# Tuning a minibinder against a Bacillales oxidase-domain protein

The surface covered by this binder combined a hydrophobic loop, a positively charged stretch, a strand offering hydrogen bonds, and the beginning of a helix. It belonged to a pyridoxamine 5'-phosphate oxidase N-terminal domain-containing protein from Bacillales.

Target sequence: MKTDTNALSPAVIDQLQGEKLMFAVTANEDNEIYSTAISWLAAVNDHLIRFAISPKSPLIRNISQRPKMQILFAIPEHTLAITGTARVQSDPIPDMPFPMLCVELAINRVDDIMFYGGVVTSEPKYMKTYAADLSKKLDTAIYTALRKPE

Starting binder, 92 residues: SNMTKEEALAELKRLEKEAQAAFDKKEAEEAKREEPPYDDNFKGENSPIRIFIEYLDAAVQAESLAKKGELNPEFDEKLQAAKDSIARLKAQ

Modelled complex:
């Protein structure tokens, strides 16, 4: 069943708990689009997503100018564009060895954007290029912050 | 390595302080620029954050080996990689 909604389904919330390759899309006040890949993202509930991004990312400046943005991803059964209003938390994520900011995305709309006649058979795979011990330390700090209850 | 486990862990602690100081200094210098450069996803070869992550990657592996008492050629390699990353950070 493909429907446009203003909230995440329970199935999508379960899928958006980290380690997905997703794309963030923002625009500045001159309507210039900036897109980048992210993976440090968690669905907090059916109306709120949080993700981590560097304070040096153009996303941060674009959000300050135009807080509406999209998250896009394609996985089996869920090829979605999530439109929302972003707010950057003022304090950096704690316990990180380098600065990362938490962005809260209040969901306005969830669009099923898969075209008729196709299905996604697998999600994109990627691997981290640094040691598993470091990955674990960073992920722990990040997802502890992203998954805090509202 | 000719180091004891205790000496190796102490050296890694010393490097941690040195790396953090070098990183903080470079970040402070960039923050003072009128138009600090973007550094999205730390892709730049000379990004201070990328170099610091390379240091962290080497240092975590060296520490893991040292805690196991495996002060072998792999430990020496990771310790040297950590030192090299610190030197690159300072050389910018």
């Amino acid at each position: 069943m493909k429907t446009d909604t203003n909230a995440l389904s329970p199935a999508v919330i379960d899928q958006l708990q980290g380690e997905k390759l997703m794309f963030a899309v923002t625009a500045n006040e001159d309507n210039e689009i900036y897109s980048t890949a992210i993976s440090w993202l968690a669905a907090v509930n059916d109306h709120l997503i949080r993700f981590a991004i560097s304070p040096k990312s153009p996303l941060i400046r674009n959000i300050s100018q135009r807080p509406k943005m999209q998250i896009l991803f394609a996985i089996p059964e869920h090829t979605l564009a999530i439109t929302g209003t972003a707010r950057v938390q003022s304090d950096p994520i704690p316990d990180m060895p380098f600065p990362m900011l938490c962005v809260e995305l209040a969901i306005n709309r969830v669009d099923d954007i898969m075209f008729y006649g196709g299905v996604v058979t697998s999600e994109p795979k990627y691997m981290k290029t640094y040691a598993a011990d470091l990955s674990k330390k960073l992920d722990t700090a990040i997802y502890t912050a992203l998954r805090k209850p509202e | 390595s000719n180091m004891t486990k205790e000496e190796a862990l102490a050296e890694l602690k010393r490097l941690e302080k040195e790396a953090q100081a070098a990183f903080d200094k470079k970040e402070a210098e960039e923050a003072k620029r009128e138009e600090p450069p973007y550094d999205d996803n730390f892709k730049g070869e000379n990004s201070p954050i990328r170099i610091f992550i390379e240091y962290l990657d080497a240092a975590v592996q060296a520490e893991s080996l040292a805690k196991k008492g495996e002060l072998n050629p792999e430990f020496d390699e990771k310790l040297q990689a950590a030192k090299d990353s610190i030197a690159r950070l300072k050389a910018q």

The binder's first helix met target K56, F98 and P99. Its connecting loop lay against target Y34, T36, A37 and the stretch from S54 to R61, while its second helix covered target P97, F98 and the region from Y130 to L134. Nothing was tested at the bench: all structures and effects on binding were computed.

## Round 1: F42M, F52Y, I53R

Together, F42M, F52Y and I53R were predicted to be tolerated, and the starting design was retained. In the loop, F42 had nestled against target S54, F98 and M100, whereas methionine reached only F98. On the second helix, Y52 still met target P97 and R53 still met target F98. Binder D40 lost its hydrogen bonds to target T36 and S57, but a new one from binder S64 to target D133 may have compensated.

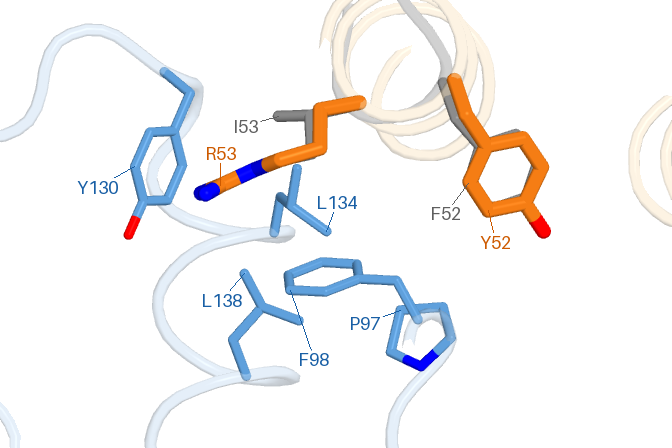
I53R and F52Y near target P97, F98, Y130 and L134, with old side chains gray, new ones orange and target residues blue. In every panel, a dashed line is a polar contact in that particular model; the discussion ignores those that don't recur across predictions.

## Round 2: F23Y, E30K

With F23Y and E30K in the first helix, predicted affinity fell. F23 had rested on target F98 and P99, and E30 had formed a salt bridge with target K56. The variant could not be placed reliably, so any explanation is tentative: lysine may have repelled K56, and a hydroxyl may have suited the hydrophobic patch poorly.

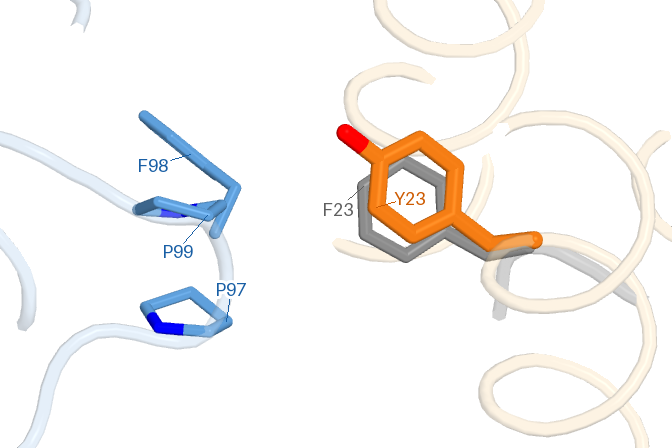
F23Y beside target P97, F98 and P99.

## Round 3: F23I, Y38D, N41H

The swaps F23I, Y38D and N41H were expected to reduce affinity. The smaller I23 let go of target F98 and P99, and D38 lost the tyrosine's hold on target P58 and R61. N41 had hydrogen-bonded to target T36 and the A37 backbone, but histidine only grazed S57. Binder D39 also lost its backbone pairing with target K56. No single swap could be blamed.

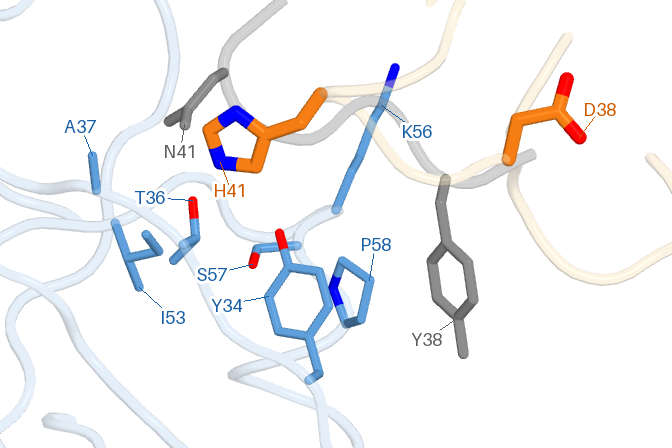
N41H and Y38D among target Y34, T36, A37, S57 and P58.

## Round 4: D57P, Q61L

D57P and Q61L, on the second helix, were predicted to be severely damaging. D57 had leaned on target Y130 and hydrogen-bonded to the backbone of A131, a residue that binder Q61 also touched. No dependable bound structure emerged. Proline lacks the backbone NH that a helix needs, so helix distortion was one plausible cause.

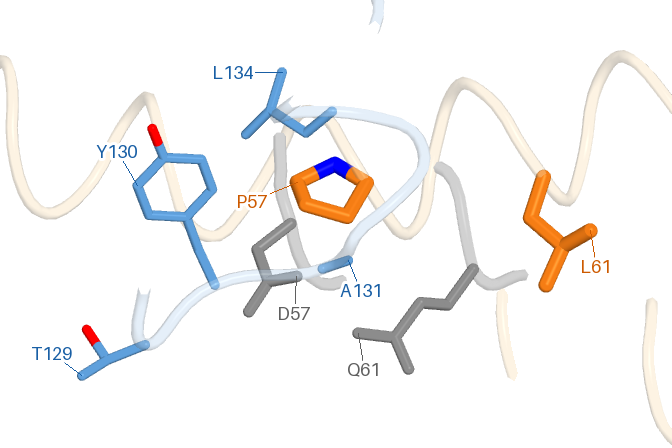
D57P and Q61L facing target T129, Y130, A131 and L134.

## Round 5: Y38H, F52V, Q61F

Combining Y38H, F52V and Q61F had a strongly negative predicted effect. Y38 had engaged target P58 and R61, F52 had covered target P97, and Q61 had met target A131. Shrinking the aromatic residues may have removed useful packing, but the variant's placement was too uncertain to tell.

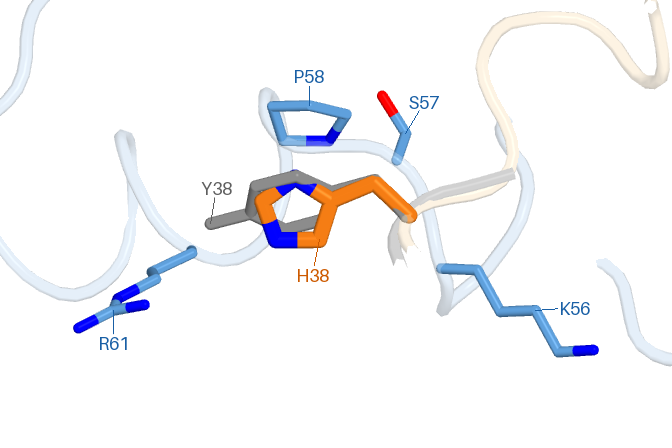
Y38H alongside target K56, S57, P58 and R61.

## Round 6: E27D, F42I

E27D with F42I was predicted to diminish binding. D27 preserved the first helix's salt bridge from this position to target K56, but I42 lost the phenylalanine's contacts with target S54, F98 and M100. The binder shifted: its Q20 gained a hydrogen bond to the target P97 backbone, while its Y38 and D39 lost theirs to target R61 and K56. The flat ring had probably helped seat the loop.

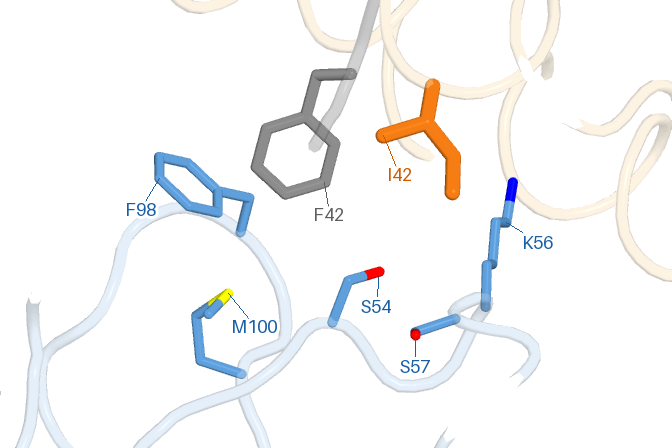
F42I with target S54, K56, F98 and M100.

## Round 7: V60Y

The single swap V60Y was expected to enhance affinity, making this the best design so far. On the second helix, valine had touched target D133 and L134. Tyrosine kept those contacts and extended to K137, suggesting that a longer side chain covered more of the target helix.

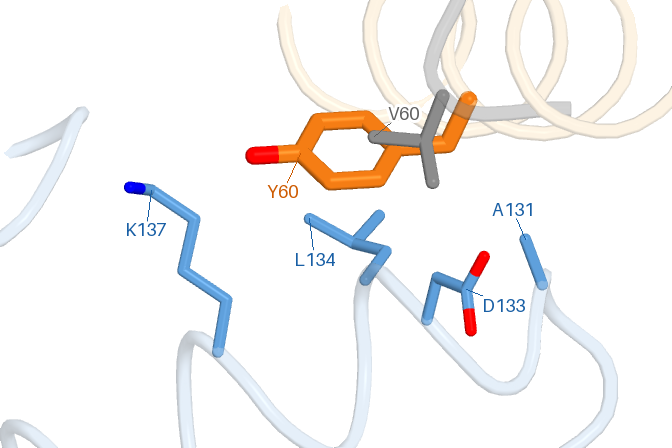
V60Y against target A131, D133, L134 and K137.

## Round 8: Q20M, F23I, N41H

When Q20M, F23I and N41H were added to the V60Y design, predicted affinity fell sharply. Q20 had only brushed target P97, and the variant had no trustworthy placement. F23I and N41H had also appeared in round 3, hinting that the ring on target F98 and P99, the bonds to target T36 and A37, or both were important.

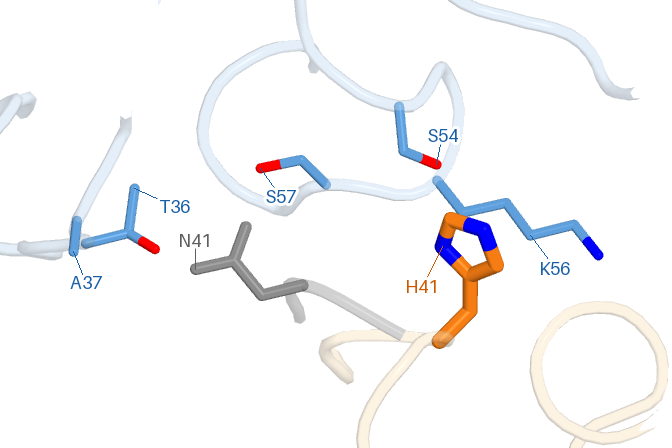
N41H near target T36, A37 and S57, with the variant superimposed on the earlier design's pose.

## Round 9: Y60F

For Y60F, the predicted effect was negative, so tyrosine stayed. Phenylalanine still lay against target D133, L134 and K137, although binder L56 lost contact with target F98. The hydroxyl evidently helped, perhaps by suiting the charged surroundings, but no hydrogen bond was seen to explain it.

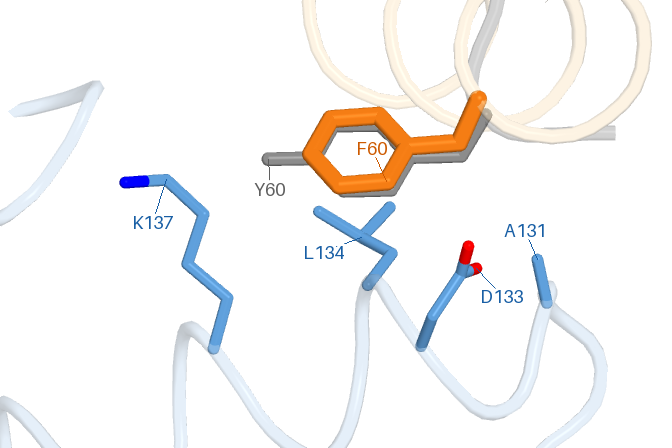
Y60F next to target A131, D133, L134 and K137.

## Round 10: A31E, Y38E

A31E and Y38E were predicted to boost binding, and both were carried forward. Position 31, on the first helix, had no lasting target contact before or after. In the loop, E38 stayed against target P58 and replaced the tyrosine's packing and hydrogen bond at target R61 with a salt bridge. That charge pairing was the likelier contributor, though it was not tested alone.

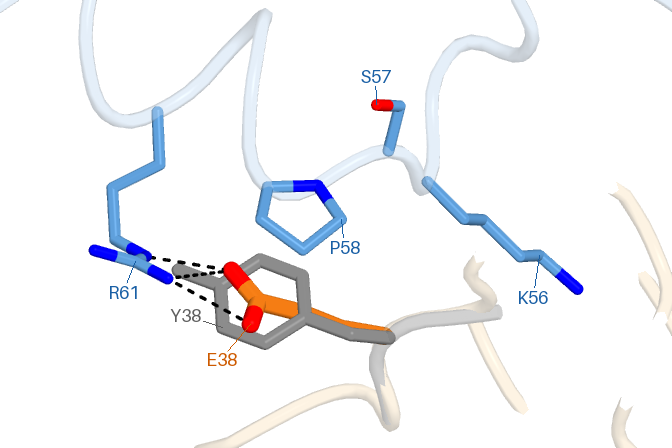
Y38E beside target K56, S57, P58 and R61.

## Round 11: E30D, P37Y, I49T

After E30D, P37Y and I49T, predicted affinity held about level, and the swaps were not adopted. The contacts were similarly unchanged: D30 paired with target K56, loop residue Y37 skimmed that lysine as proline had, and T49 on the second helix remained against target F98.

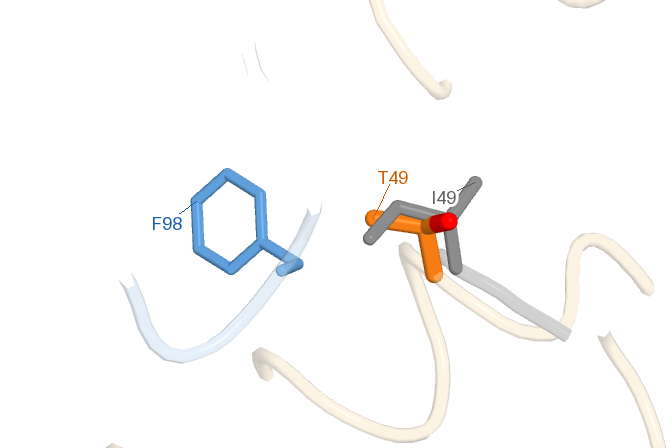
I49T next to target F98.

## Round 12: E30D

On its own, E30D was expected to reduce affinity. The salt bridge to target K56 survived, so the contacts did not explain the loss, though the shorter aspartate may have reached with poorer geometry. By inference, P37Y, I49T or both had offset this cost in round 11.

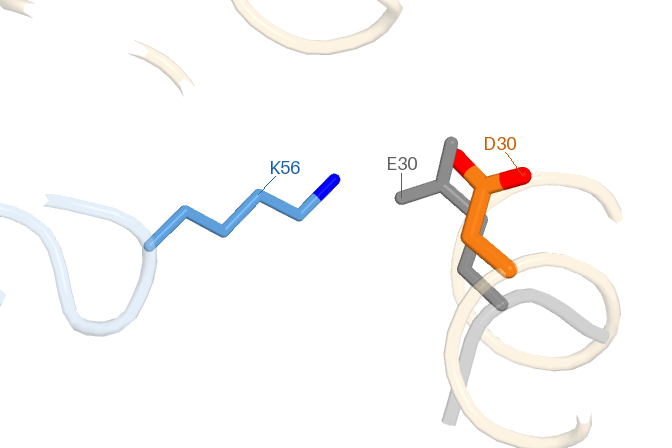
E30D facing target K56.

## Round 13: E38I, D39S

The loop swaps E38I and D39S were predicted to diminish binding greatly. Isoleucine gave up target P58 and the salt bridge to R61. Serine lost the backbone pairing with target K56 and only grazed Y34. Binder N41 also lost its bond to target A37, and F42 left target M100, suggesting that the disturbance spread along the loop.

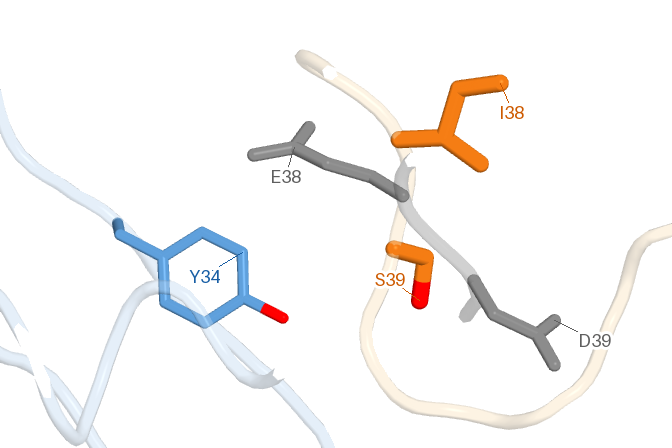
E38I and D39S near target Y34, with the old binder superimposed on the new pose.

## Round 14: P48L

The predicted effect of P48L was roughly neutral, leaving the best design so far unchanged. Early in the second helix, proline had made no persistent contact, and leucine only just reached target K56. Binder F52 picked up target F98, with no clear benefit.

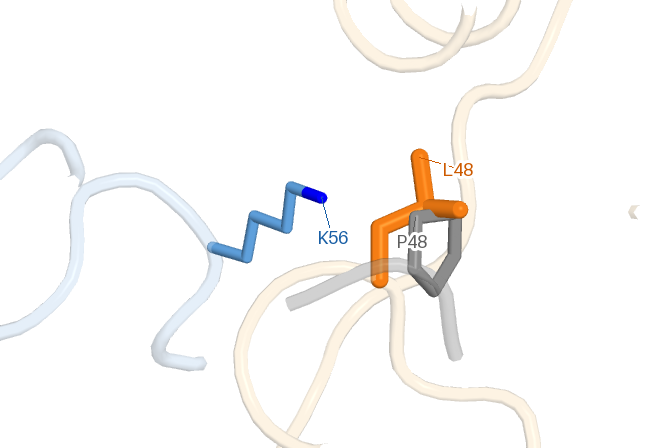
P48L near target K56.

## Round 15: E27L, F42W

Pairing E27L with F42W was predicted to be damaging. L27 traded the salt bridge with target K56 for contact with P99. W42 retained target S54, F98 and M100 and added a hydrogen bond to S54, but binder D40 and N41 lost their respective bonds to target T36 and A37. Either the missing charge or crowding by the larger ring could have been responsible.

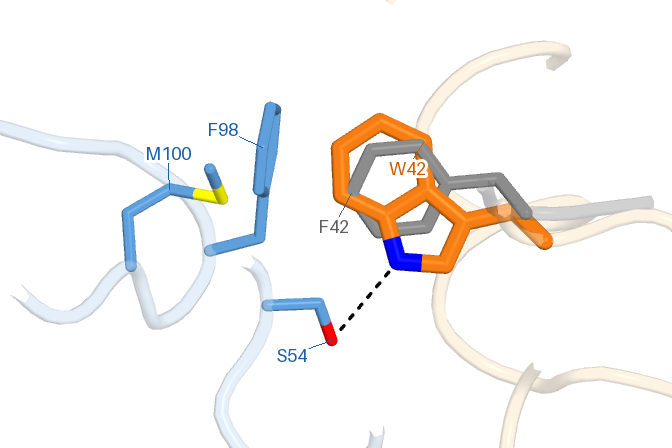
F42W among target S54, F98 and M100.

## Round 16: E30D, D40L, D57Y

With E30D, D40L and D57Y, predicted affinity fell steeply. D30 still paired with target K56, although that swap had been costly alone. L40 touched target Y34 and P58 but could not reproduce the aspartate's hydrogen bonds to Y34 and T36. Y57 kept target Y130 and gained L134, yet lost the bond to the A131 backbone. Added packing seemed a poor substitute for these polar contacts.

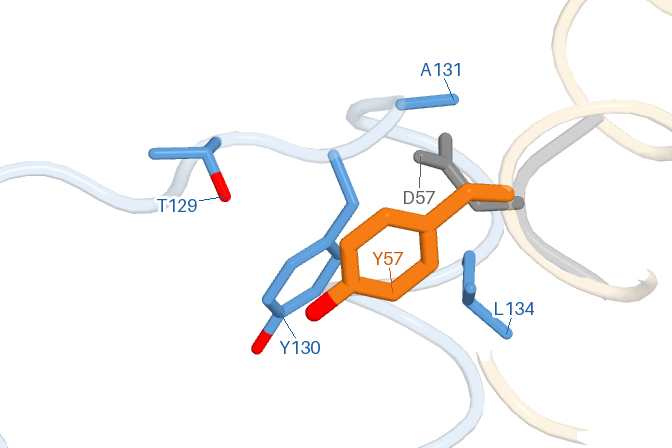
D57Y beside target T129, Y130, A131 and L134.

## Round 17: E31A, P48L, I49T

The combination of E31A, P48L and I49T was predicted to be advantageous and was kept. The restored A31, like E31, had no stable contact. L48 brushed target K56, T49 kept the isoleucine's contact with target F98, and binder F52 again reached F98. P48L and I49T had each appeared in neutral rounds, and the contacts did not reveal why this combination helped.

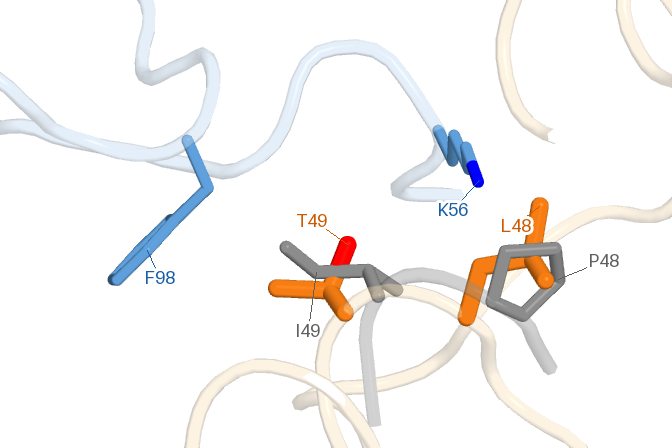
I49T and P48L with target K56 and F98.

## The resulting design

Round 17 gave the best design overall. It carried Y38E, P48L, I49T and V60Y, had a confidently modelled interface, and was predicted to bind far better than the starting design.

Final sequence: SNMTKEEALAELKRLEKEAQAAFDKKEAEEAKREEPPEDDNFKGENSLTRIFIEYLDAAYQAESLAKKGELNPEFDEKLQAAKDSIARLKAQ

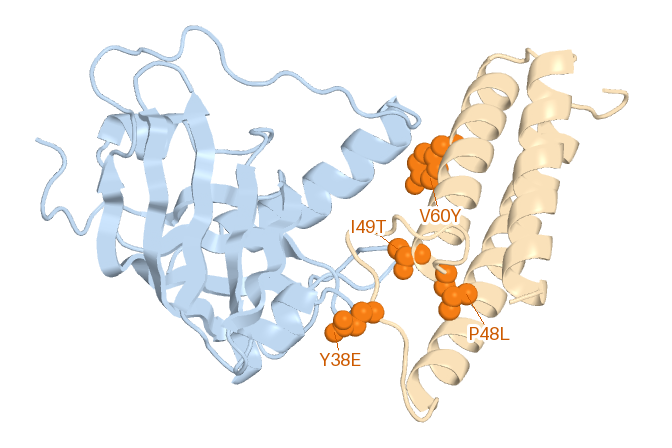
The whole final complex, with the target pale blue, the binder pale orange and side chains that differ from the start as orange spheres.

## What this target wants from a binder

The predictions favored acidic side chains facing the target's basic stretch: binder E27 and E30 at target K56, and E38 at target R61. Length appeared to matter too, since glutamate outperformed aspartate at position 30.

Around target P97 to M100, they favored binder phenylalanines at 23, 42 and 52, although M42 and Y52 were tolerated alongside R53. Binder D39, D40, N41 and D57 supplied hydrogen bonds best left intact. Against the target helix, tyrosine at binder position 60 was preferred to valine or phenylalanine, while L48 and T49 showed a benefit only when combined with the return to A31.

Predicted binding suffered in variants that put lysine at binder position 30, proline at 57, branched aliphatic residues in place of those phenylalanines, or hydrophobic residues in place of the acids at 27, 38 and 40. These swaps all came in groups, so they are warnings more than separate verdicts.